The target is a YhbY family RNA-binding protein from Verrucomicrobiae.

Target sequence: MNGAALGGTELRRLKSLGQHLRPVVFVGKEGLTDAVVATAVQALADHELIKVKLEAWKDRKKELAAQLSERTGSQVVQRVGHVVVLYRGNPDPAKRKLSRTQGGEGRADGAGELSGDRSG

Starting nanobody, numbered sequentially along the chain: QVQLQESGGGLVQPGGSLRLSCAASGSTLSTYLVGWYRQAPGKQRELVAAILSSGYPVYADSVKGRFTISRDNAKNTVYLQMNSLKPEDTAVYYCTAGRAARPPWYWGQGTQVTVSS

Every structure and binding outcome here is a computed prediction, not a measurement.

What does mutating the binder's Pro104 to Asn do to complex formation?

Prediction: Complex formation is expected to be favoured. In the CDR3 loop, Pro104 only brushes target Asn2, and the asparagine finds no lasting partner, so the contacts don't explain the gain. This variant becomes the template, the design that further mutations are made on and compared with.

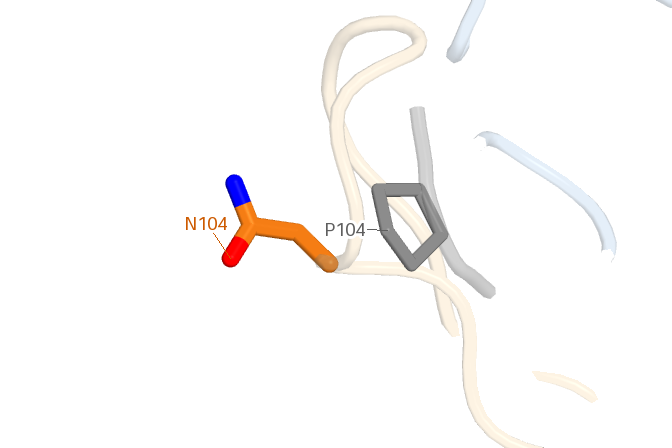
Pro104 to Asn, with the old side chain gray and the new one orange; target residues, otherwise blue, are too distant to appear. Each close-up shows one of several predicted models, with close polar atoms joined by dashes; the text counts only contacts that most of the models share.

Does the Leu52 to Phe variant hold onto the target as well as the template?

Prediction: No, its modelled hold is far weaker. Leu52, in CDR2, rests against Asp34 and Val37 on a target helix. With phenylalanine the binder has no reliable placement, which suggests the ring is too bulky for this spot.

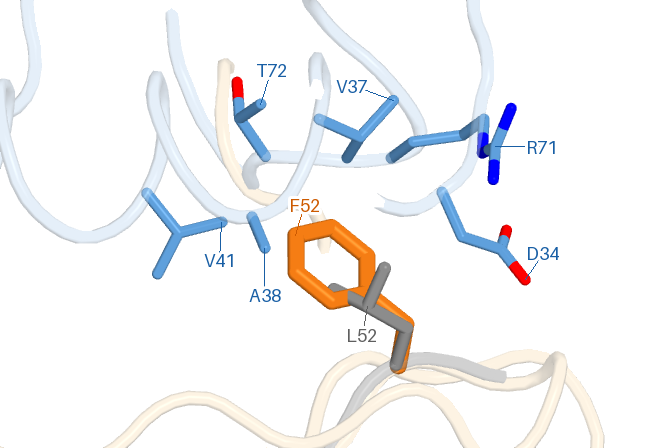
Leu52 to Phe, with target Asp34, Val37, Ala38 and Val41.

Does Trp105 to Tyr make the binder less effective?

Prediction: No, it is expected to bind about equally well, and the template stays. This CDR3 tryptophan lies against target Gly73 and Arg88 and hydrogen bonds to the Gly73 backbone. Tyrosine keeps Arg88 and trades Gly73 for Pro91, apparently an even exchange.

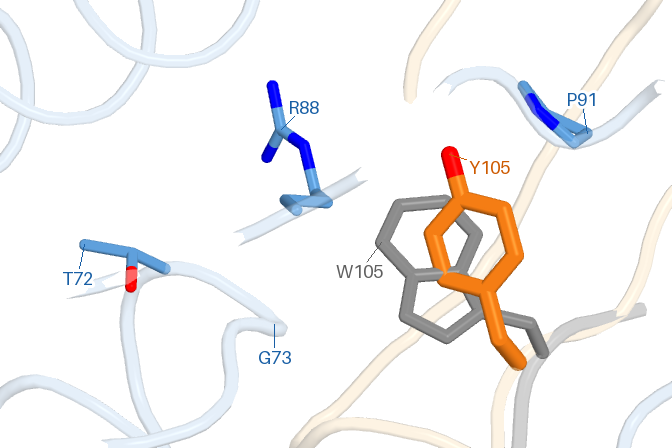
Trp105 to Tyr, with target Thr72, Gly73, Arg88 and Pro91.

How do Tyr56 to Lys, Ala101 to Gly and Pro103 to Val affect binding strength?

Prediction: Computed binding strength falls sharply, and no convincing complex forms. In CDR2, Tyr56 covers target Asp34, Ala35 and Ala38, while the two CDR3 residues contribute little contact. Swapping that flat ring for a flexible, charged chain is the likeliest cause, though it isn't tested alone.

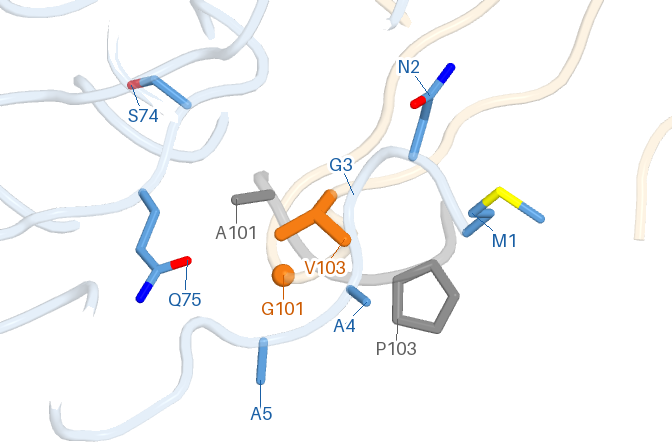
Pro103 to Val and Ala101 to Gly, with target Met1 through Ala5, Ser74 and Gln75.

What happens to complex formation with Ser54 to Asp, Arg99 to Glu and Ala101 to Gly?

Prediction: It is expected to be strongly disfavoured, with no clear binding position. In the template, CDR2's Ser54 hydrogen bonds to target Asp34, and CDR3's Arg99 grazes target Glu70 and Gly73. Both new acids would face acidic residues, so charge repulsion is a plausible explanation.

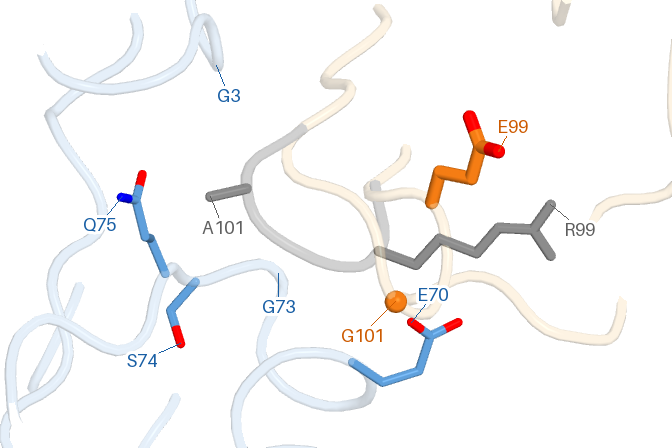
Ala101 to Gly and Arg99 to Glu, with target Glu70, Gly73 and Gln75.

With Leu33 to His, Ala100 to Ser and Pro103 to Gln, does the binder hold on as well as before?

Prediction: No, it is modelled to hold on far less well, and its placement becomes uncertain. CDR1's Leu33 sits against target Val41 and Thr72, where a polar histidine may fit poorly. Ala100 bonds to target Glu70 backbone to backbone, which serine could in principle also do, and Pro103 only skims target Gly3. Still, the three effects can't be separated.

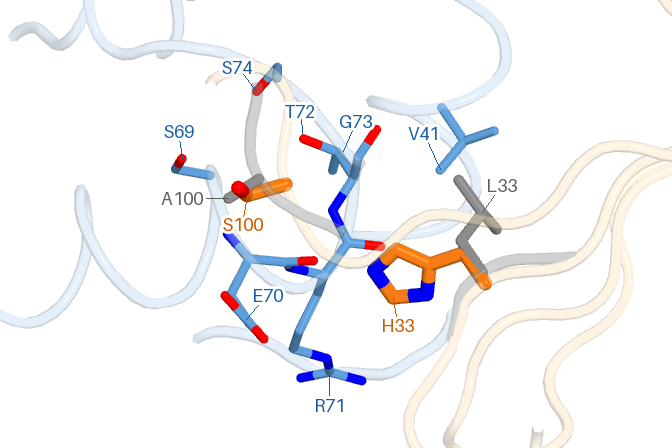
Ala100 to Ser and Leu33 to His, with target Val41, Glu70 and Thr72.

Does Arg102 to Tyr render the binder less effective?

Prediction: No, computed binding is about the same. The CDR3 arginine has no stable partner, and tyrosine makes only glancing contact with target Gly3, Ala4 and Arg96, seemingly too little to matter. The template keeps arginine.

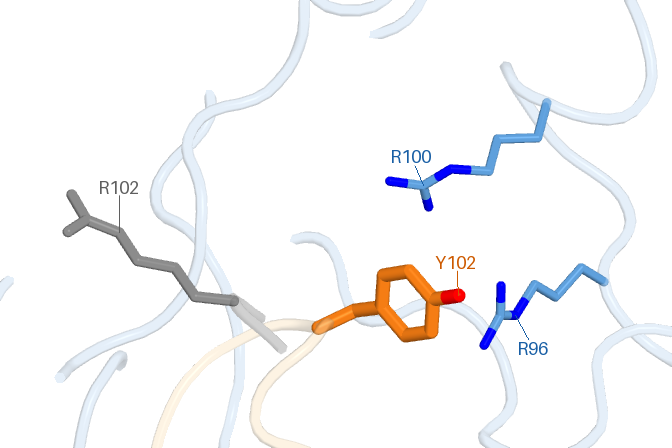
Arg102 to Tyr, with target Arg96 and Arg100.

What is the impact of Leu52 to Gln, Tyr59 to Ser and Ala101 to Asp on binding strength?

Prediction: Modelled binding strength drops steeply, leaving no dependable complex. Tyr59, in CDR2, only grazes target Gln42, and Ala101 has no regular contact. Suspicion therefore falls on position 52, where a polar amide replaces the hydrophobic side chain against target Val37, although the other mutations may contribute.

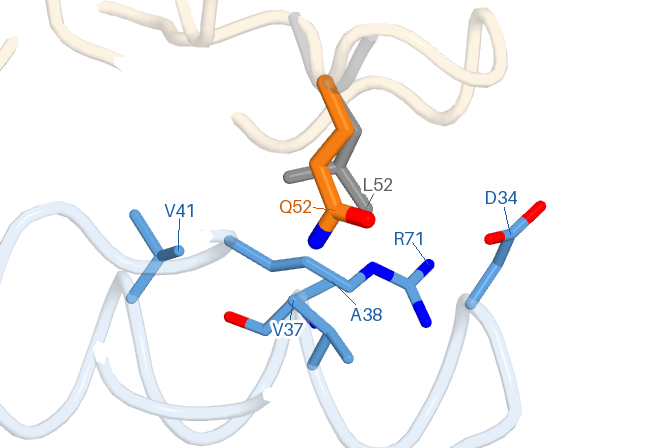
Leu52 to Gln, with target Asp34, Val37, Ala38 and Val41.

How does complex formation respond to Leu52 to Pro, Pro57 to Ala and Val58 to Ala?

Prediction: It is expected to be heavily disfavoured, and the binder finds no settled position. All three CDR2 residues face one target helix: Leu52 meets Asp34 and Val37, Pro57 brushes Ala38, and Val58 covers Ala38 and Val41. Smaller side chains probably thin this packing, and relocating a proline may distort the loop.

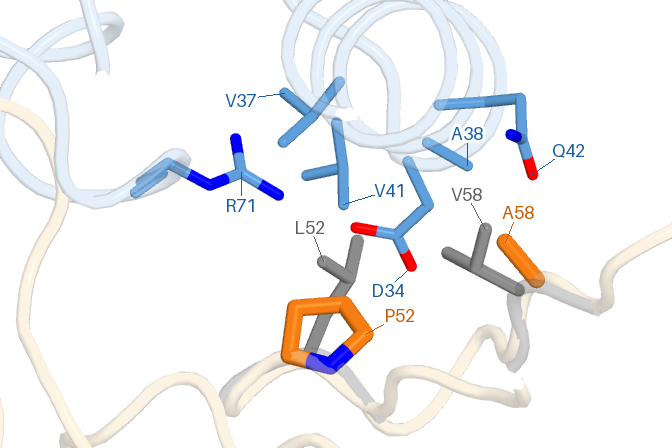
Leu52 to Pro and Val58 to Ala, with target Asp34, Val37, Ala38 and Val41.

Does the Ala101 to Ser variant keep its hold on the target?

Prediction: Yes, its modelled hold is about as good. Alanine has no consistent contact, and serine lightly touches target Glu70. Elsewhere, the binder's Trp105 loses its hydrogen bond to target Gly73. With no net gain, the template is unchanged.

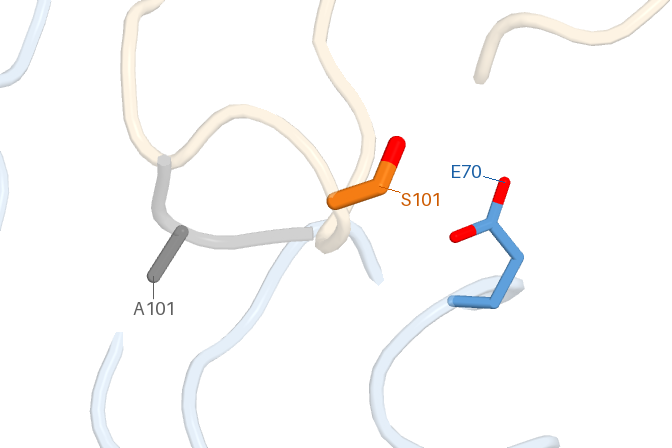
Ala101 to Ser, with target Glu70.

Do Ala50 to Ile, Leu52 to Phe and Pro57 to Arg make the binder less effective?

Prediction: Yes, it is expected to bind far less effectively, with no trustworthy placement. In CDR2, Ala50 and Pro57 just reach target Val41 and Ala38, respectively. Phenylalanine at 52, beside target Val37, is already very damaging alone, and enlarging two more residues doesn't rescue it.

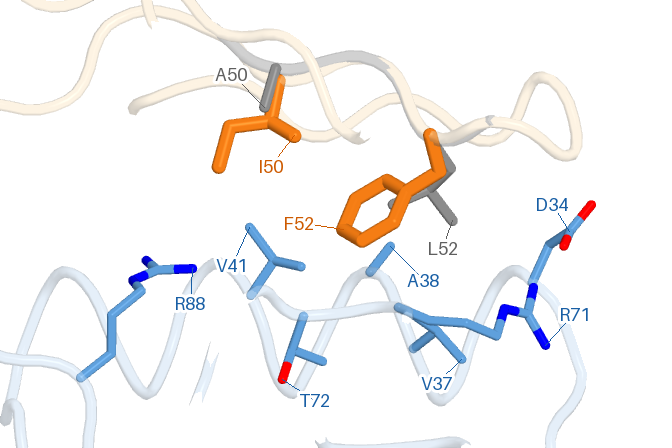
Leu52 to Phe and Ala50 to Ile, with target Asp34, Val37, Val41 and Thr72.

What do Ala101 to Gly, Arg102 to Tyr and Trp105 to Tyr do to binding strength?

Prediction: Computed binding strength increases, and this variant becomes the template. Where arginine had no steady partner, Tyr102 lies against target Ala4, Ala5 and Gln75. Tyr105 leaves the tryptophan's site by target Gly73 and Arg88 for Asn2, Gly3 and Pro91, hydrogen bonding to Arg96 and, backbone to backbone, to Gly3.

The rest of CDR3 joins in: Pro103 meets target Asn2, Asn104 bonds to the target's Gly73 backbone, and Ala100 gains a backbone hydrogen bond to target Glu70. Neither tyrosine helps alone, so the gain appears to come from the combination. Position 101 still has no lasting contact, but glycine's flexibility may let the loop rearrange.

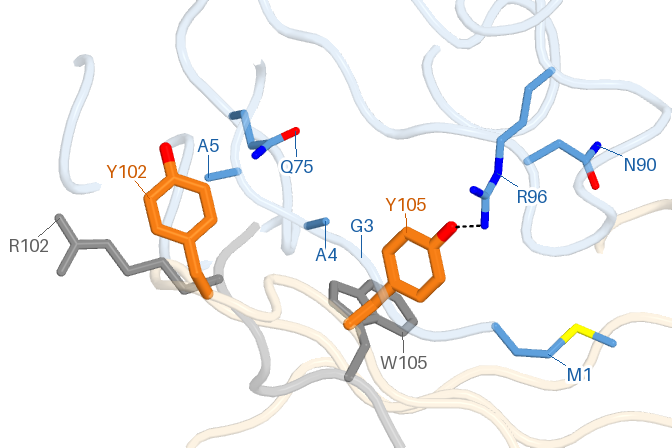
Trp105 to Tyr and Arg102 to Tyr, with target Gly3, Ala4, Ala5, Gln75 and Arg96.

What does Leu52 to Ala mean for complex formation?

Prediction: It is expected to be strongly disfavoured, with no well-defined complex. A methyl group probably can't reach target Asp34 and Val37 as leucine does. Since phenylalanine also fares badly, this site seems to need a particular size and shape as well as hydrophobicity.

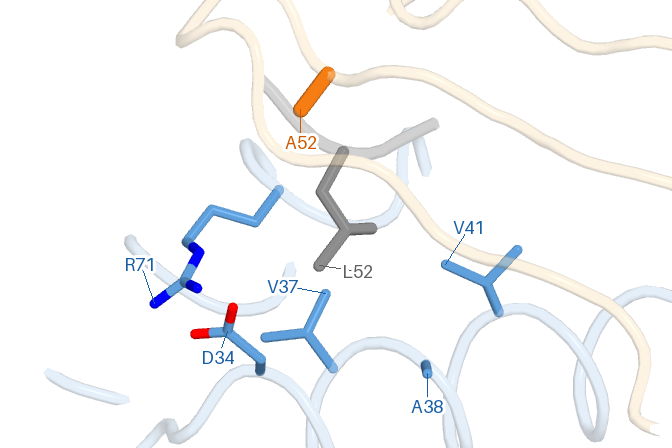
Leu52 to Ala, with target Asp34, Val37, Ala38 and Val41.

Does a variant with Leu33 to His, Tyr102 to Trp and Pro103 to His hold on as well as the template?

Prediction: No, its computed hold is much weaker and its position unclear. Histidine again replaces the leucine against target Val41 and Thr72. Larger rings may also disturb the fit of Tyr102 on target Ala4, Ala5 and Gln75, and of Pro103 on Asn2 and Gly3. Both His33 variants do poorly, but neither isolates that mutation.

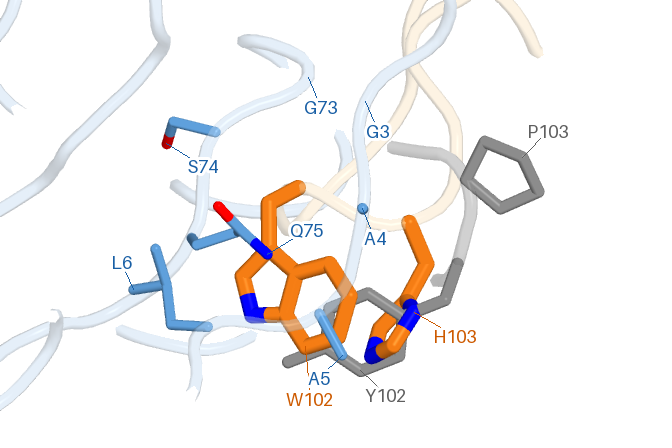
Tyr102 to Trp and Pro103 to His, with target Gly3, Ala4, Ala5 and Gln75.

Is the binder less effective with Thr96 to Gln, Asn104 to Ser and Tyr105 to Leu?

Prediction: Yes, modelled binding is far poorer. At the base of CDR3, Gln96 hydrogen bonds to target Arg88, which threonine only grazes. But Ser104 gives up target Gly73 and Gln75, and Leu105 keeps only faint contacts in place of tyrosine's packing and hydrogen bonds. The binder's Arg99 and Ala100 also lose contacts around target Glu70, so the new bond apparently can't offset a loosened loop.

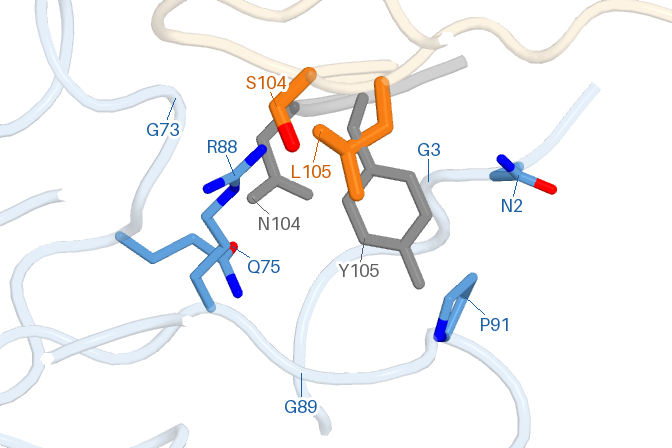
Tyr105 to Leu and Asn104 to Ser, with target Asn2, Gly3, Gly73, Gln75 and Pro91.

How does binding strength change with Tyr59 to Phe, Arg99 to Tyr and Pro103 to Ala?

Prediction: It is expected to decrease greatly. Position 59 skims target Gln42 either way. Tyr99 loses arginine's close contact with target Glu70, along with its complementary charge, and Ala103 lets go of target Asn2 and Gly3. Hydrogen bonds from Ala100 to target Glu70 and from framework Tyr37 to target Arg88 also vanish. The CDR3 mutations look the likelier cause.

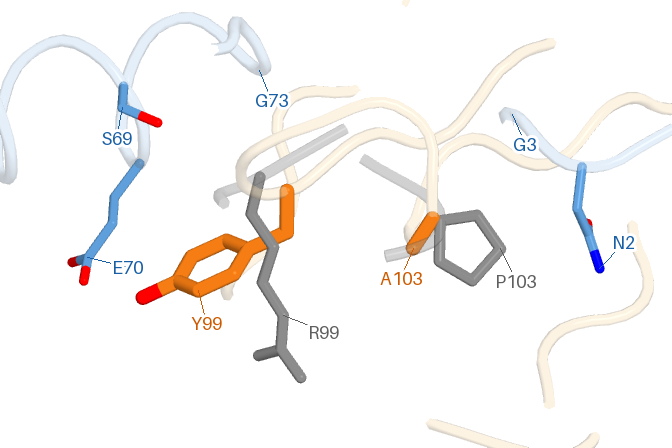
Pro103 to Ala and Arg99 to Tyr, with target Asn2, Gly3, Ser69 and Glu70.

What effect does Tyr105 to Ser have on complex formation?

Prediction: Formation is expected to be much less favourable. Serine merely brushes target Arg88 and Gly89, losing tyrosine's hold on Asn2, Gly3, Pro91 and Arg96. The binder's Tyr102 and Pro103 gain contacts near the start of the target chain, but hydrogen bonds to target Glu70 and Arg88 disappear. A hydroxyl without the ring's reach seems insufficient.

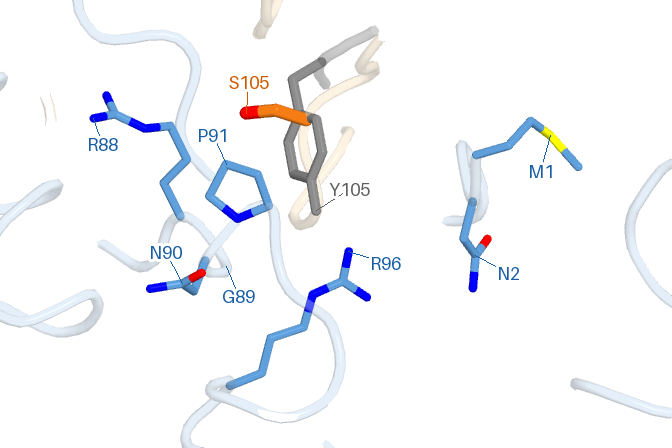
Tyr105 to Ser, with target Asn2, Arg88, Gly89, Pro91 and Arg96.

Does the Tyr105 to Ile variant hold onto the target as well as before?

Prediction: No, it is modelled to hold on far less well. Isoleucine nestles against target Arg88 and Pro91 but makes neither of tyrosine's hydrogen bonds, and CDR3 loses contacts with target Ser69 and Glu70. Hydrophobic bulk alone apparently can't replace an aromatic ring with a polar group.

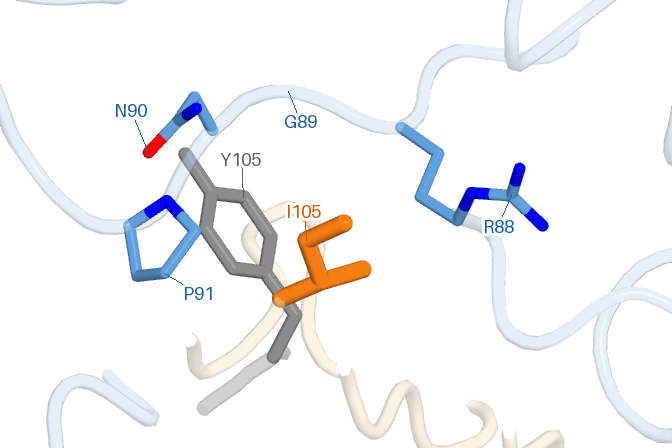
Tyr105 to Ile, with target Arg88, Gly89, Asn90 and Pro91.

The best design overall carries Ala101 to Gly, Arg102 to Tyr, Pro104 to Asn and Trp105 to Tyr. It is predicted to bind far better than the starting nanobody, with a confidently modelled interface.

Final sequence: QVQLQESGGGLVQPGGSLRLSCAASGSTLSTYLVGWYRQAPGKQRELVAAILSSGYPVYADSVKGRFTISRDNAKNTVYLQMNSLKPEDTAVYYCTAGRAGYPNYYWGQGTQVTVSS

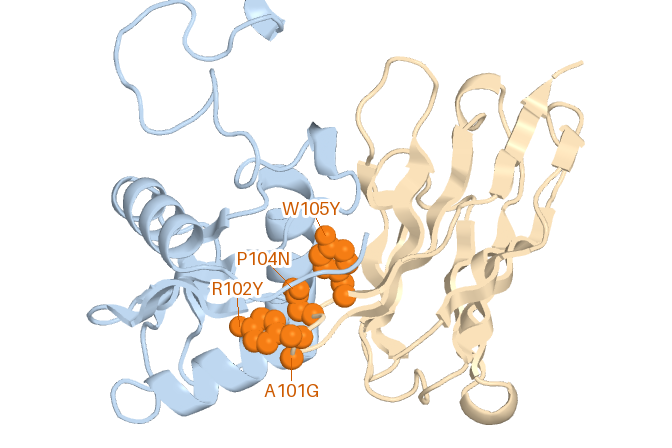
The whole final complex, with the target pale blue, the binder pale orange and the mutated side chains as orange spheres.

Against the target's helices, the predictions favour keeping the binder's original, largely hydrophobic face: Leu33, Leu52, Tyr56 and Val58, with Ser54 bonding to target Asp34. The evidence is clearest for Leu52, where both a larger and a smaller side chain do badly. Framework residues add support, including Tyr37 bonding to target Arg88 and Arg45 forming a salt bridge with target Asp92, though neither is varied.

In CDR3, the predictions favour a set that works together: flexible Gly101, aromatic Tyr102, Pro103 against the start of the target chain, hydrogen-bonding Asn104, and Tyr105 spanning target Gly3, Pro91 and Arg96. They argue against small or aliphatic residues at 105. More tentatively, since these mutations come only in groups, they also disfavour polar replacements for the two leucines, lysine at 56, and acids facing target Asp34 or Glu70.